The surface this binder covers on phosphoglucomutase (alpha-D-glucose-1,6-bisphosphate-dependent), from Bacillaceae, takes in a helix, the face of several strands and the neighboring loops. It mixes hydrophobic and charged side chains. The binder is a 67-residue minibinder made of two helices joined by a loop.

Target sequence: MYEGLLEIFEKYGYYRESLRSLTLKGKDGAEQIANILAAFRKEPPKEIAGVEVVAIEDYLISKRTIVATGEEQTIDLPRSNVLKYHLANGSWFCLRPSGTEPKAKFYFGVRGTSLQESEELVAALENAVMAIVHQIVNV

Starting binder: SREEIEEEIEEVVRRYYRRRMKMSMKFIFGDADEEDFEEYQERLEEMFERMERRLEELLEELEELDQ

Predicted complex (target, then binder):
Amino acid sequence: MYEGLLEIFEKYGYYRESLRSLTLKGKDGAEQIANILAAFRKEPPKEIAGVEVVAIEDYLISKRTIVATGEEQTIDLPRSNVLKYHLANGSWFCLRPSGTEPKAKFYFGVRGTSLQESEELVAALENAVMAIVHQIVNV
Amino acid sequence: SREEIEEEIEEVVRRYYRRRMKMSMKFIFGDADEEDFEEYQERLEEMFERMERRLEELLEELEELDQ
């Protein structure tokens, strides 16, 4: 039984999304952008911000992989160079290159038990992903 | 009945979640950037507010059943 809106939202969660971009200016920028996507495809991290990765969706090859079992499923959507990570707590992020600049875009989504927790979750997810990205481009 | 209202509450929330995920994928697949993000968040806020108003109506119906 629901006593009010607050109880409903505590049960279903507070959704928060964000967008971050990385533009790599320099003669190797486009190659570095490609390296970021290649690294997330070839050497996927097993957890991000302390939360397990449970599924990876690669829309370029139309493949969803269930991390725990290695099971692969077909994605019935148009192909795009987009990679999506699903985390155990319901958070996700997507990364893709820009079509016009040496730039990678990162889209984040989280679900917290309060507005404040959702803000904290999205910040933690952003920081963890961008730390991985900076390791890739600095090596 | 109480059960019917509670089921509708859950359906309203599930419908919001489905629509939100669709909008998110369209935003990402459209290669949207920071300029587009503010308008996108405004659209999400409007959708949330409509859901919130519908939920308030249903909660009032539940309150009336307690009489």

Every structure and binding outcome described here comes from computation, with nothing measured in the laboratory. Each mutant is made from, and compared with, the best binder so far, called the working design. Mutations always refer to the binder.

## Mutant 1: A32->G

The takeaway for A32->G is that predicted binding improves. In the binder's loop, A32 forms backbone hydrogen bonds with target K105 and Y107. Glycine keeps only the bond to Y107, but binder D33 now packs against target K105, and binder M25 against target K84. Glycine permits backbone angles that alanine disfavors, which may help the loop settle onto the strands. G32 enters the working design.

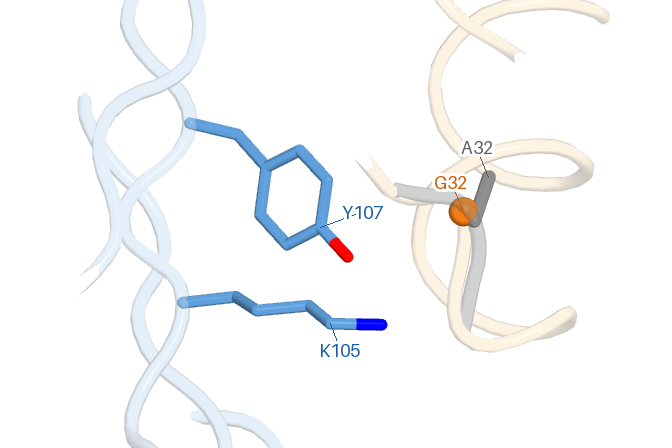
A32->G beside target K105 and Y107, with the old side chain gray, the new one orange and target residues blue. Dashes in these pictures mark polar contacts in a single prediction; a bond that most other predictions lack is treated as absent in the text.

## Mutant 2: E34->R/Y40->L

Carrying E34->R/Y40->L, the binder is expected to attach far less firmly. Both positions are in the second helix. E34 packs against target L19, hydrogen-bonds to S21 and forms a salt bridge with K103, whereas arginine only grazes L19 and has the wrong charge to pair with lysine. Leucine, lacking the hydroxyl and reach of Y40, loses the hydrogen bond and packing with target E17. Either mutation could contribute, and neither is kept.

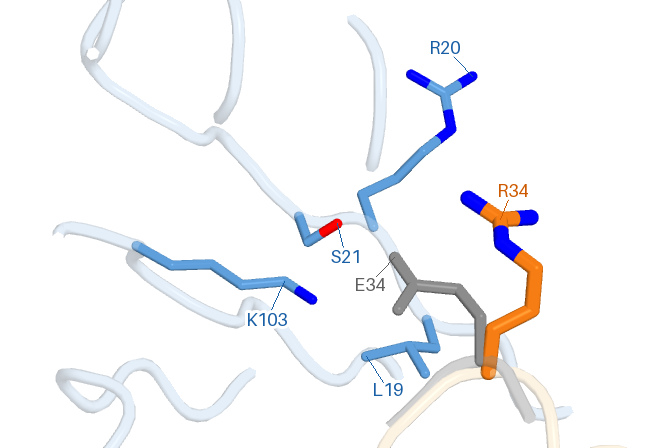
E34->R with target L19, S21 and K103.

## Mutant 3: E34->N

The E34->N variant is predicted to bind less tightly than the working design. The shorter, neutral asparagine merely brushes target L19 and S21 and loses the salt bridge to K103. Binder D33 picks up salt bridges with target K103 and K105, apparently without making up the loss. This single mutation suggests that glutamate's reach, its charge or both matter here. E34 stays.

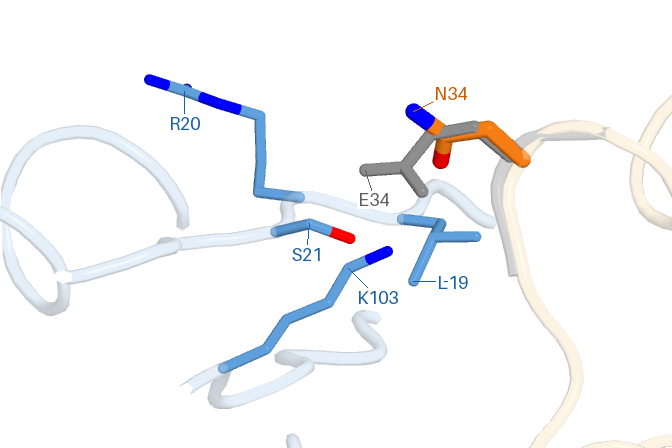
E34->N with target L19, S21 and K103.

## Mutant 4: S24->W/D33->W

With S24->W/D33->W, computed binding deteriorates sharply. S24, in the first helix, lies lightly against target E17 and W92. Tryptophan packs against E17 and hydrogen-bonds to it, while binder Y40 loses its own bond to that residue. In the loop, W33 scarcely meets target K105, against which D33 packed, and binder D31 loses its hydrogen bond to the backbone of target G99. The large rings may displace useful neighbors, and both are discarded.

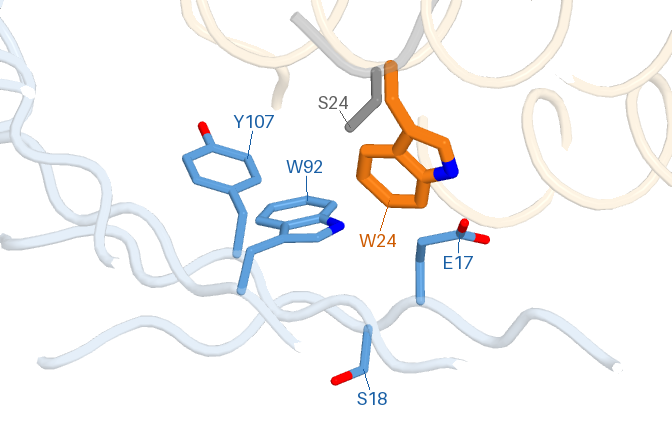
S24->W with target E17, S18, W92 and Y107.

## Mutant 5: F29->W/L44->Y

Carrying F29->W/L44->Y, the binder attaches less firmly in the prediction. F29 ends the first helix and packs against target Y59 and V82. Tryptophan keeps Y59 and the backbone hydrogen bond to R96, trades V82 for S80, and bonds to the backbone of P78. In the second helix, Y44 packs against and hydrogen-bonds to target E17, which leucine hardly reached. Binder D31 again loses its bond to target G99, so the new contacts may come at the loop's expense. The working design is unchanged.

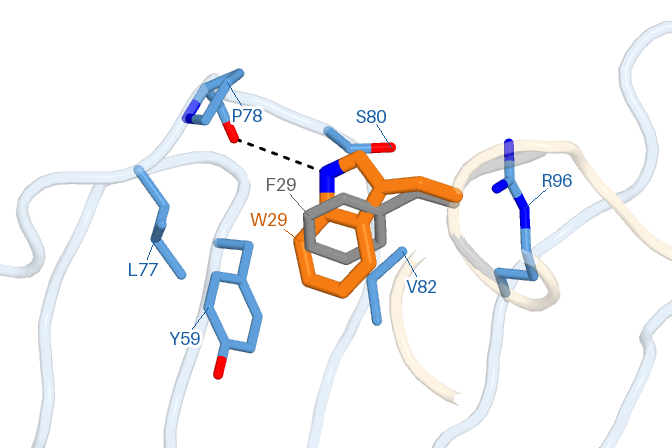
F29->W with target Y59, P78, S80, V82 and R96.

## Mutant 6: F29->W/E34->D

The F29->W/E34->D variant is modelled as binding much less tightly. W29 now lies against target Y59, L77 and S80, again leaving V82, and the bond from binder D31 to target G99 disappears once more. Aspartate keeps the charge of E34 but is one carbon shorter, so it loses the links to target S21 and K103 and barely reaches L19. Charge alone seems unable to preserve these contacts, though the tryptophan may share the blame. Neither mutation is retained.

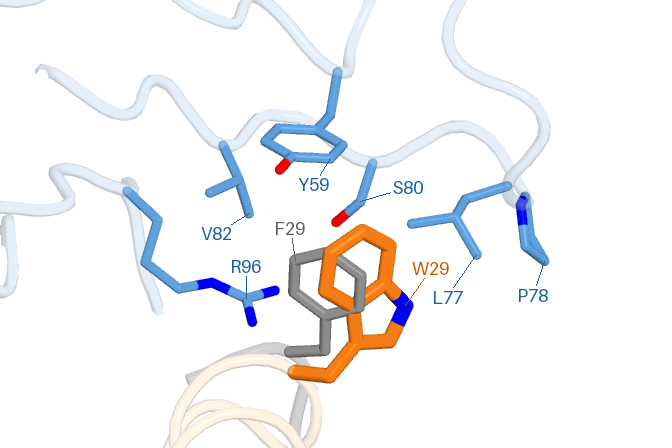
F29->W with target Y59, L77, S80 and V82.

## Mutant 7: F29->I/F37->W

For F29->I/F37->W, the prediction is that binding improves. Isoleucine packs against target Y59, L77 and P78, giving up V82 but keeping the backbone bond to R96. In the second helix, W37 retains the contacts of F37 with target S18 and L19 and extends to E17, where binder Y40 stops packing. A compact side chain may suit the loop site and a broad ring the strand, but their contributions cannot be separated. Both join the working design.

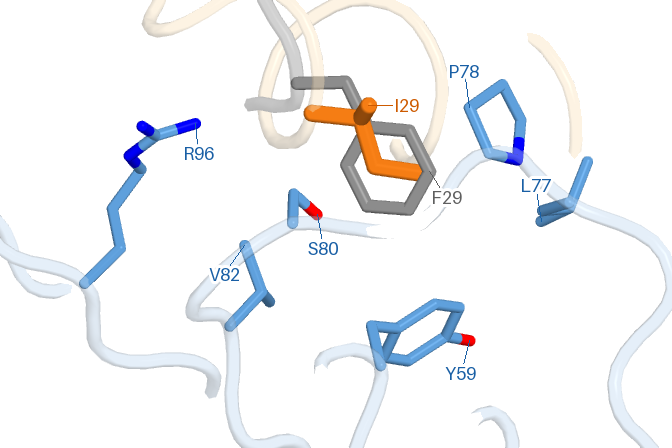
F29->I with target Y59, L77, P78 and R96.

## Mutant 8: I28->Q/E34->W

Carrying I28->Q/E34->W, the binder is predicted to attach far less firmly. I28, in the first helix, rests on a hydrophobic patch formed by target V82, W92, C94 and Y107. Polar glutamine gains a hydrogen bond to K84 but loses V82 and the backbone bond to R96. W34 abandons target S21 and K103 and spreads across residues including V82, C94, R96 and Y107. The whole binder shifts, so these extensive contacts probably reflect a different, poorer fit. Both mutations are dropped.

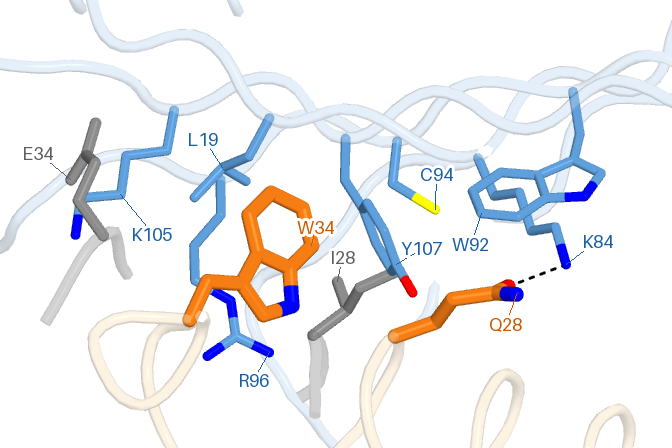
I28->Q/E34->W with target L19, K84, W92, C94, R96 and Y107.

## Mutant 9: E10->Q/D33->N

The E10->Q/D33->N variant is expected to bind less tightly than the working design. Each mutation replaces an acid with its neutral amide. In the first helix, Q10 loses the salt bridge that E10 makes with target K11. N33 still packs against target K105, as D33 does. Removing negative charge near these lysines plausibly weakens the attraction, though neither mutation is tested alone. Both acids stay.

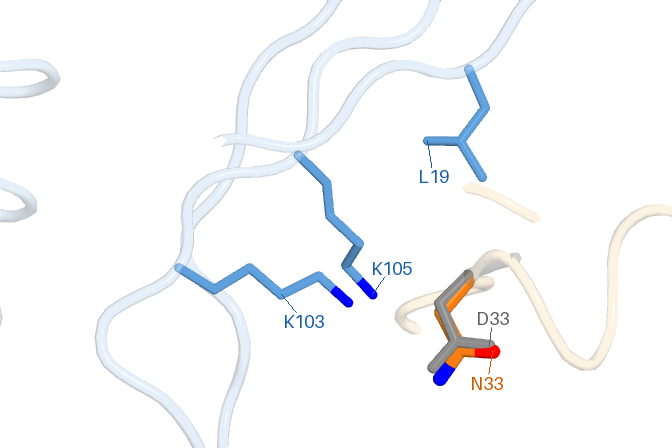
D33->N with target L19, K103 and K105.

## Mutant 10: D33->S/E34->D

With D33->S/E34->D, modelled binding deteriorates. Neither shortened side chain holds a lasting contact, so position 33 loses target K105 and position 34 loses L19, S21 and K103. Binder D31 and G32 also lose backbone hydrogen bonds to target K105, suggesting that the loop loosens as a unit. The pair is set aside.

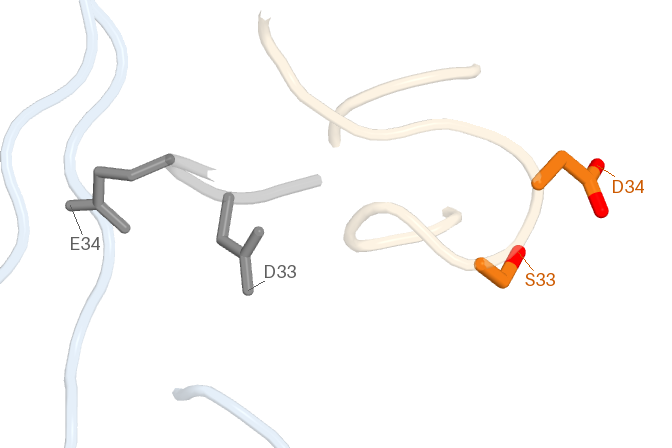
D33->S/E34->D with the old binder laid onto the new pose, and no target residue close enough to be drawn.

## Mutant 11: Y16->F/R20->A

Carrying Y16->F/R20->A, the binder is predicted to attach more firmly. Both positions are in the first helix. Y16 has no stable contact, whereas phenylalanine packs against target Y15. Alanine gives up the packing of R20 against target Y15 and its salt bridge with E17, and binder E10 loses its bridge to target K11. However, binder L44 now packs against target Y15 and E17, and binder Y40 against E17. Removing the long arginine may let hydrophobic side chains close in, although the credit belongs to the pair. Both are carried forward.

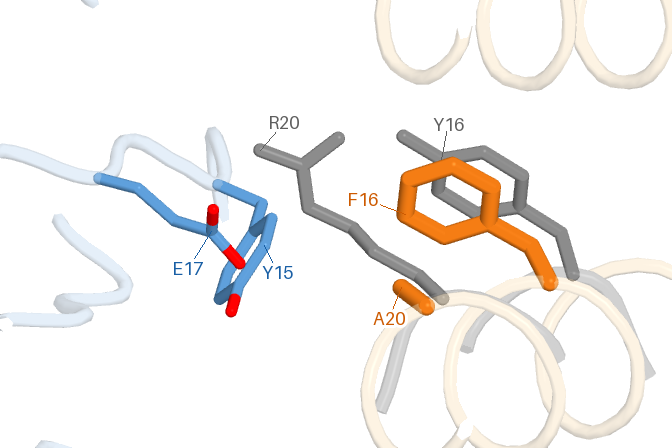
Y16->F/R20->A with target Y15 and E17.

## Mutant 12: E56->P

The E56->P variant is computed to bind much less tightly. E56, in the second helix, packs against target L5, and proline loses that contact. Proline also lacks the backbone NH needed for helical hydrogen bonding. A distorted helix could explain the distant losses: binder F16 leaves target Y15, and binder D31 and G32 lose backbone bonds to target K105 and Y107, respectively. E56 stays.

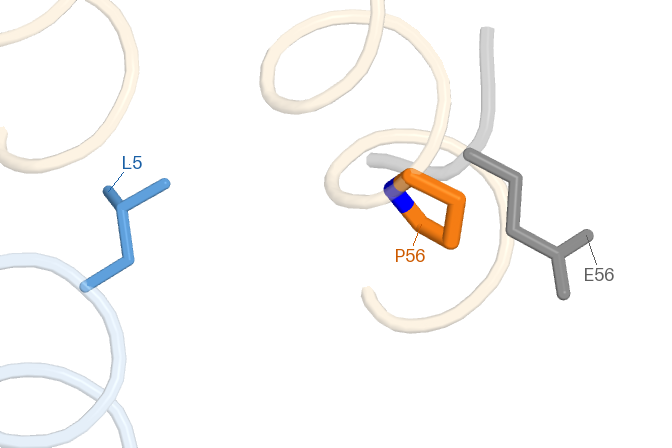
E56->P with target L5.

## Mutant 13: Y17->W/M21->W

The takeaway for Y17->W/M21->W is that predicted binding deteriorates. In the first helix, Y17 packs against target Y15 and R111 and hydrogen-bonds to the backbone of Y12 and G13. Tryptophan preserves the packing but, with no hydroxyl, loses those bonds. Flexible M21 contacts target Y15 and W92, while the rigid W21 meets L77 instead. Nearby packing by binder F16, S24 and M25 also suffers, perhaps through crowding. Neither tryptophan is kept.

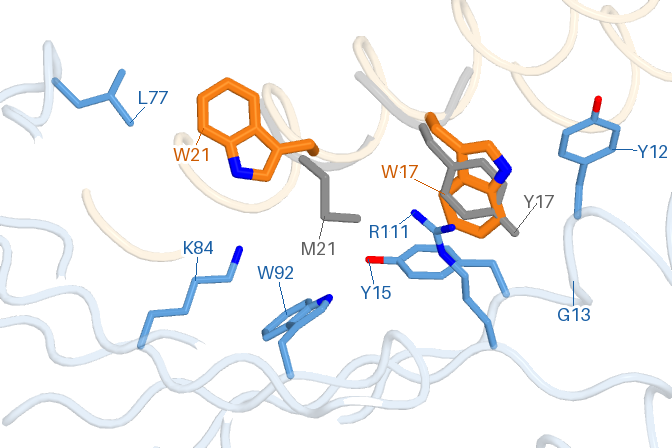
Y17->W/M21->W with target Y12, G13, Y15, L77, W92 and R111.

## Mutant 14: S24->R

Carrying S24->R, the binder is expected to attach far less firmly. Serine packs against target W92. Arginine keeps this contact and adds packing and a hydrogen bond with Y15 and a salt bridge with E17, but it brings positive charge close to K84. Binder F16 and M21 lose target Y15, and binder L44 loses target E17. As with tryptophan here, a large side chain seems to gain contacts by displacing its neighbors, and repulsion may add to the cost. S24 stays.

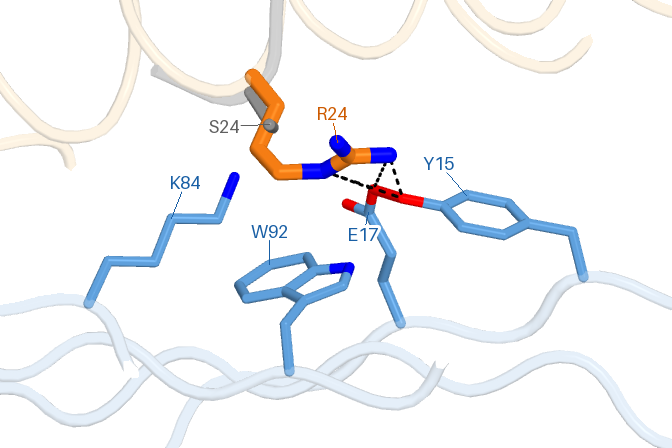
S24->R with target Y15, E17, K84 and W92.

## Mutant 15: I9->V

The I9->V variant is predicted to bind about as tightly as the working design. At this first-helix position, both side chains pack against target I8, so isoleucine's extra carbon appears dispensable. With no clear gain, I9 is retained.

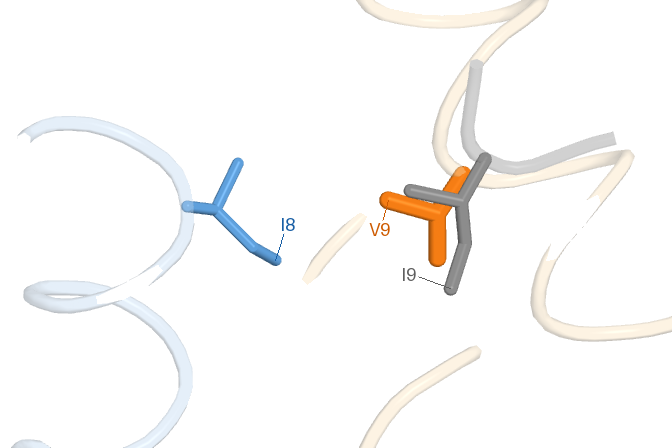
I9->V with target I8.

## Mutant 16: Y17->W/S24->G

With Y17->W/S24->G, computed binding deteriorates. W17 again packs against target Y15 and R111 without bonding to the backbone of Y12 and G13. Glycine loses serine's contact with target W92 and may also weaken the helix. Binder F16 and L44 lose their packing against target Y15 and E17, respectively. The cost cannot be assigned to either mutation alone, and both are rejected.

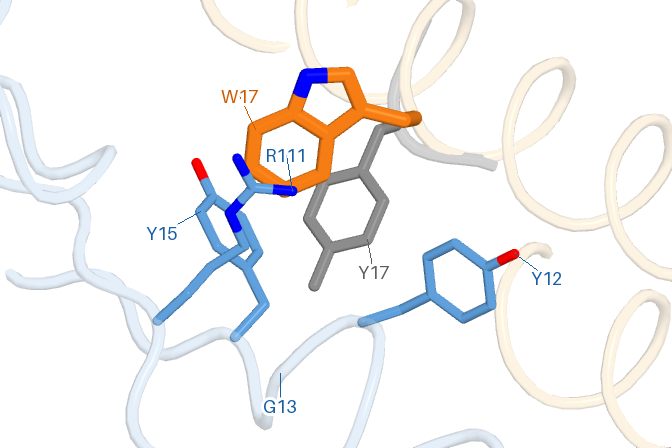
Y17->W with target Y12, G13, Y15 and R111.

## Mutant 17: M25->L

Carrying M25->L, the binder is predicted to attach with about equal firmness. M25, in the first helix, packs against target Y59, L77, K84 and C94, while leucine reaches only Y59. Binder I29 also loses its packing against target Y59, L77 and P78, though binder I28 gains contact with target R96. The contacts do not explain why the outcome changes so little. M25 stays.

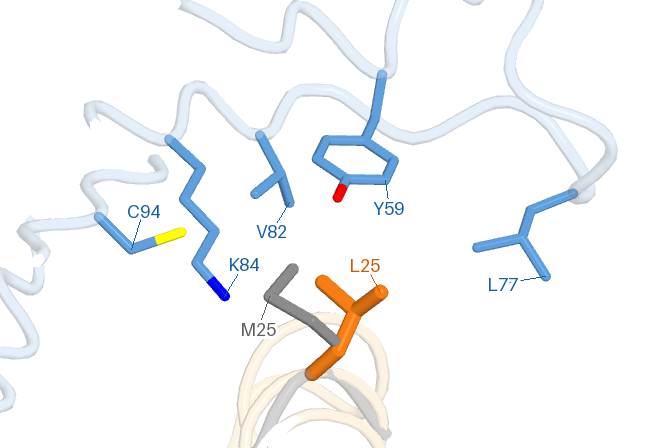
M25->L with target Y59, L77, K84 and C94.

## What the target favors

The best design overall is mutant 11, which combines Y16->F/R20->A/F29->I/A32->G/F37->W. It is predicted to bind far better than the starting binder, with a confidently modelled interface.

Final binder: SREEIEEEIEEVVRRFYRRAMKMSMKFIIGDGDEEDWEEYQERLEEMFERMERRLEELLEELEELDQ

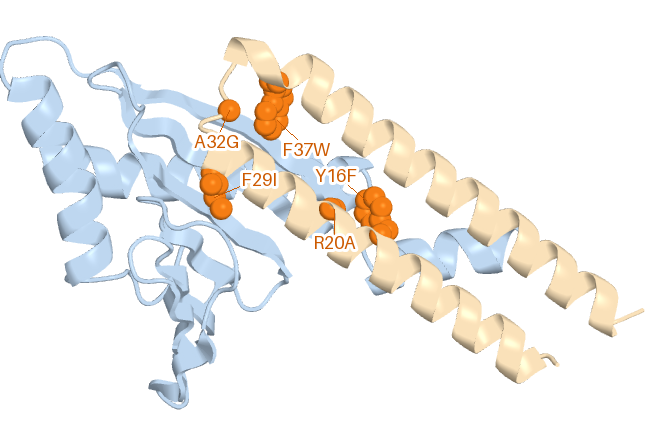
The final complex, with the target pale blue, the binder pale orange and side chains that differ from the start shown as orange spheres.

The predictions favor hydrophobic side chains over the target's strands and adjoining loops. Binder I28 covers target V82, W92, C94 and Y107, binder I29 meets target Y59, L77 and P78, and binder W37 lies along target E17 to L19. Around target Y15, they favor F16 together with a small A20, a tyrosine at 17 that can bond to the target backbone, and serine at 24. The target's helix is covered by nonpolar binder residues including I9, V13, F48, M51, L55 and L59. Valine is tolerated at 9, as is leucine at 25.

Near the target's basic residues, the predictions favor a flexible, acidic loop. Binder D31 pairs with target R96 and K105, glycine suits position 32, and a full-length glutamate at 34 reaches target S21 and K103. They argue against replacing that glutamate, putting proline at 56 or placing bulky side chains at 24. Tryptophan at 17, 21, 29 or 33 also fares poorly, though only in combination with other mutations. Across this surface, a new contact seems worthwhile only if the surrounding fit survives it.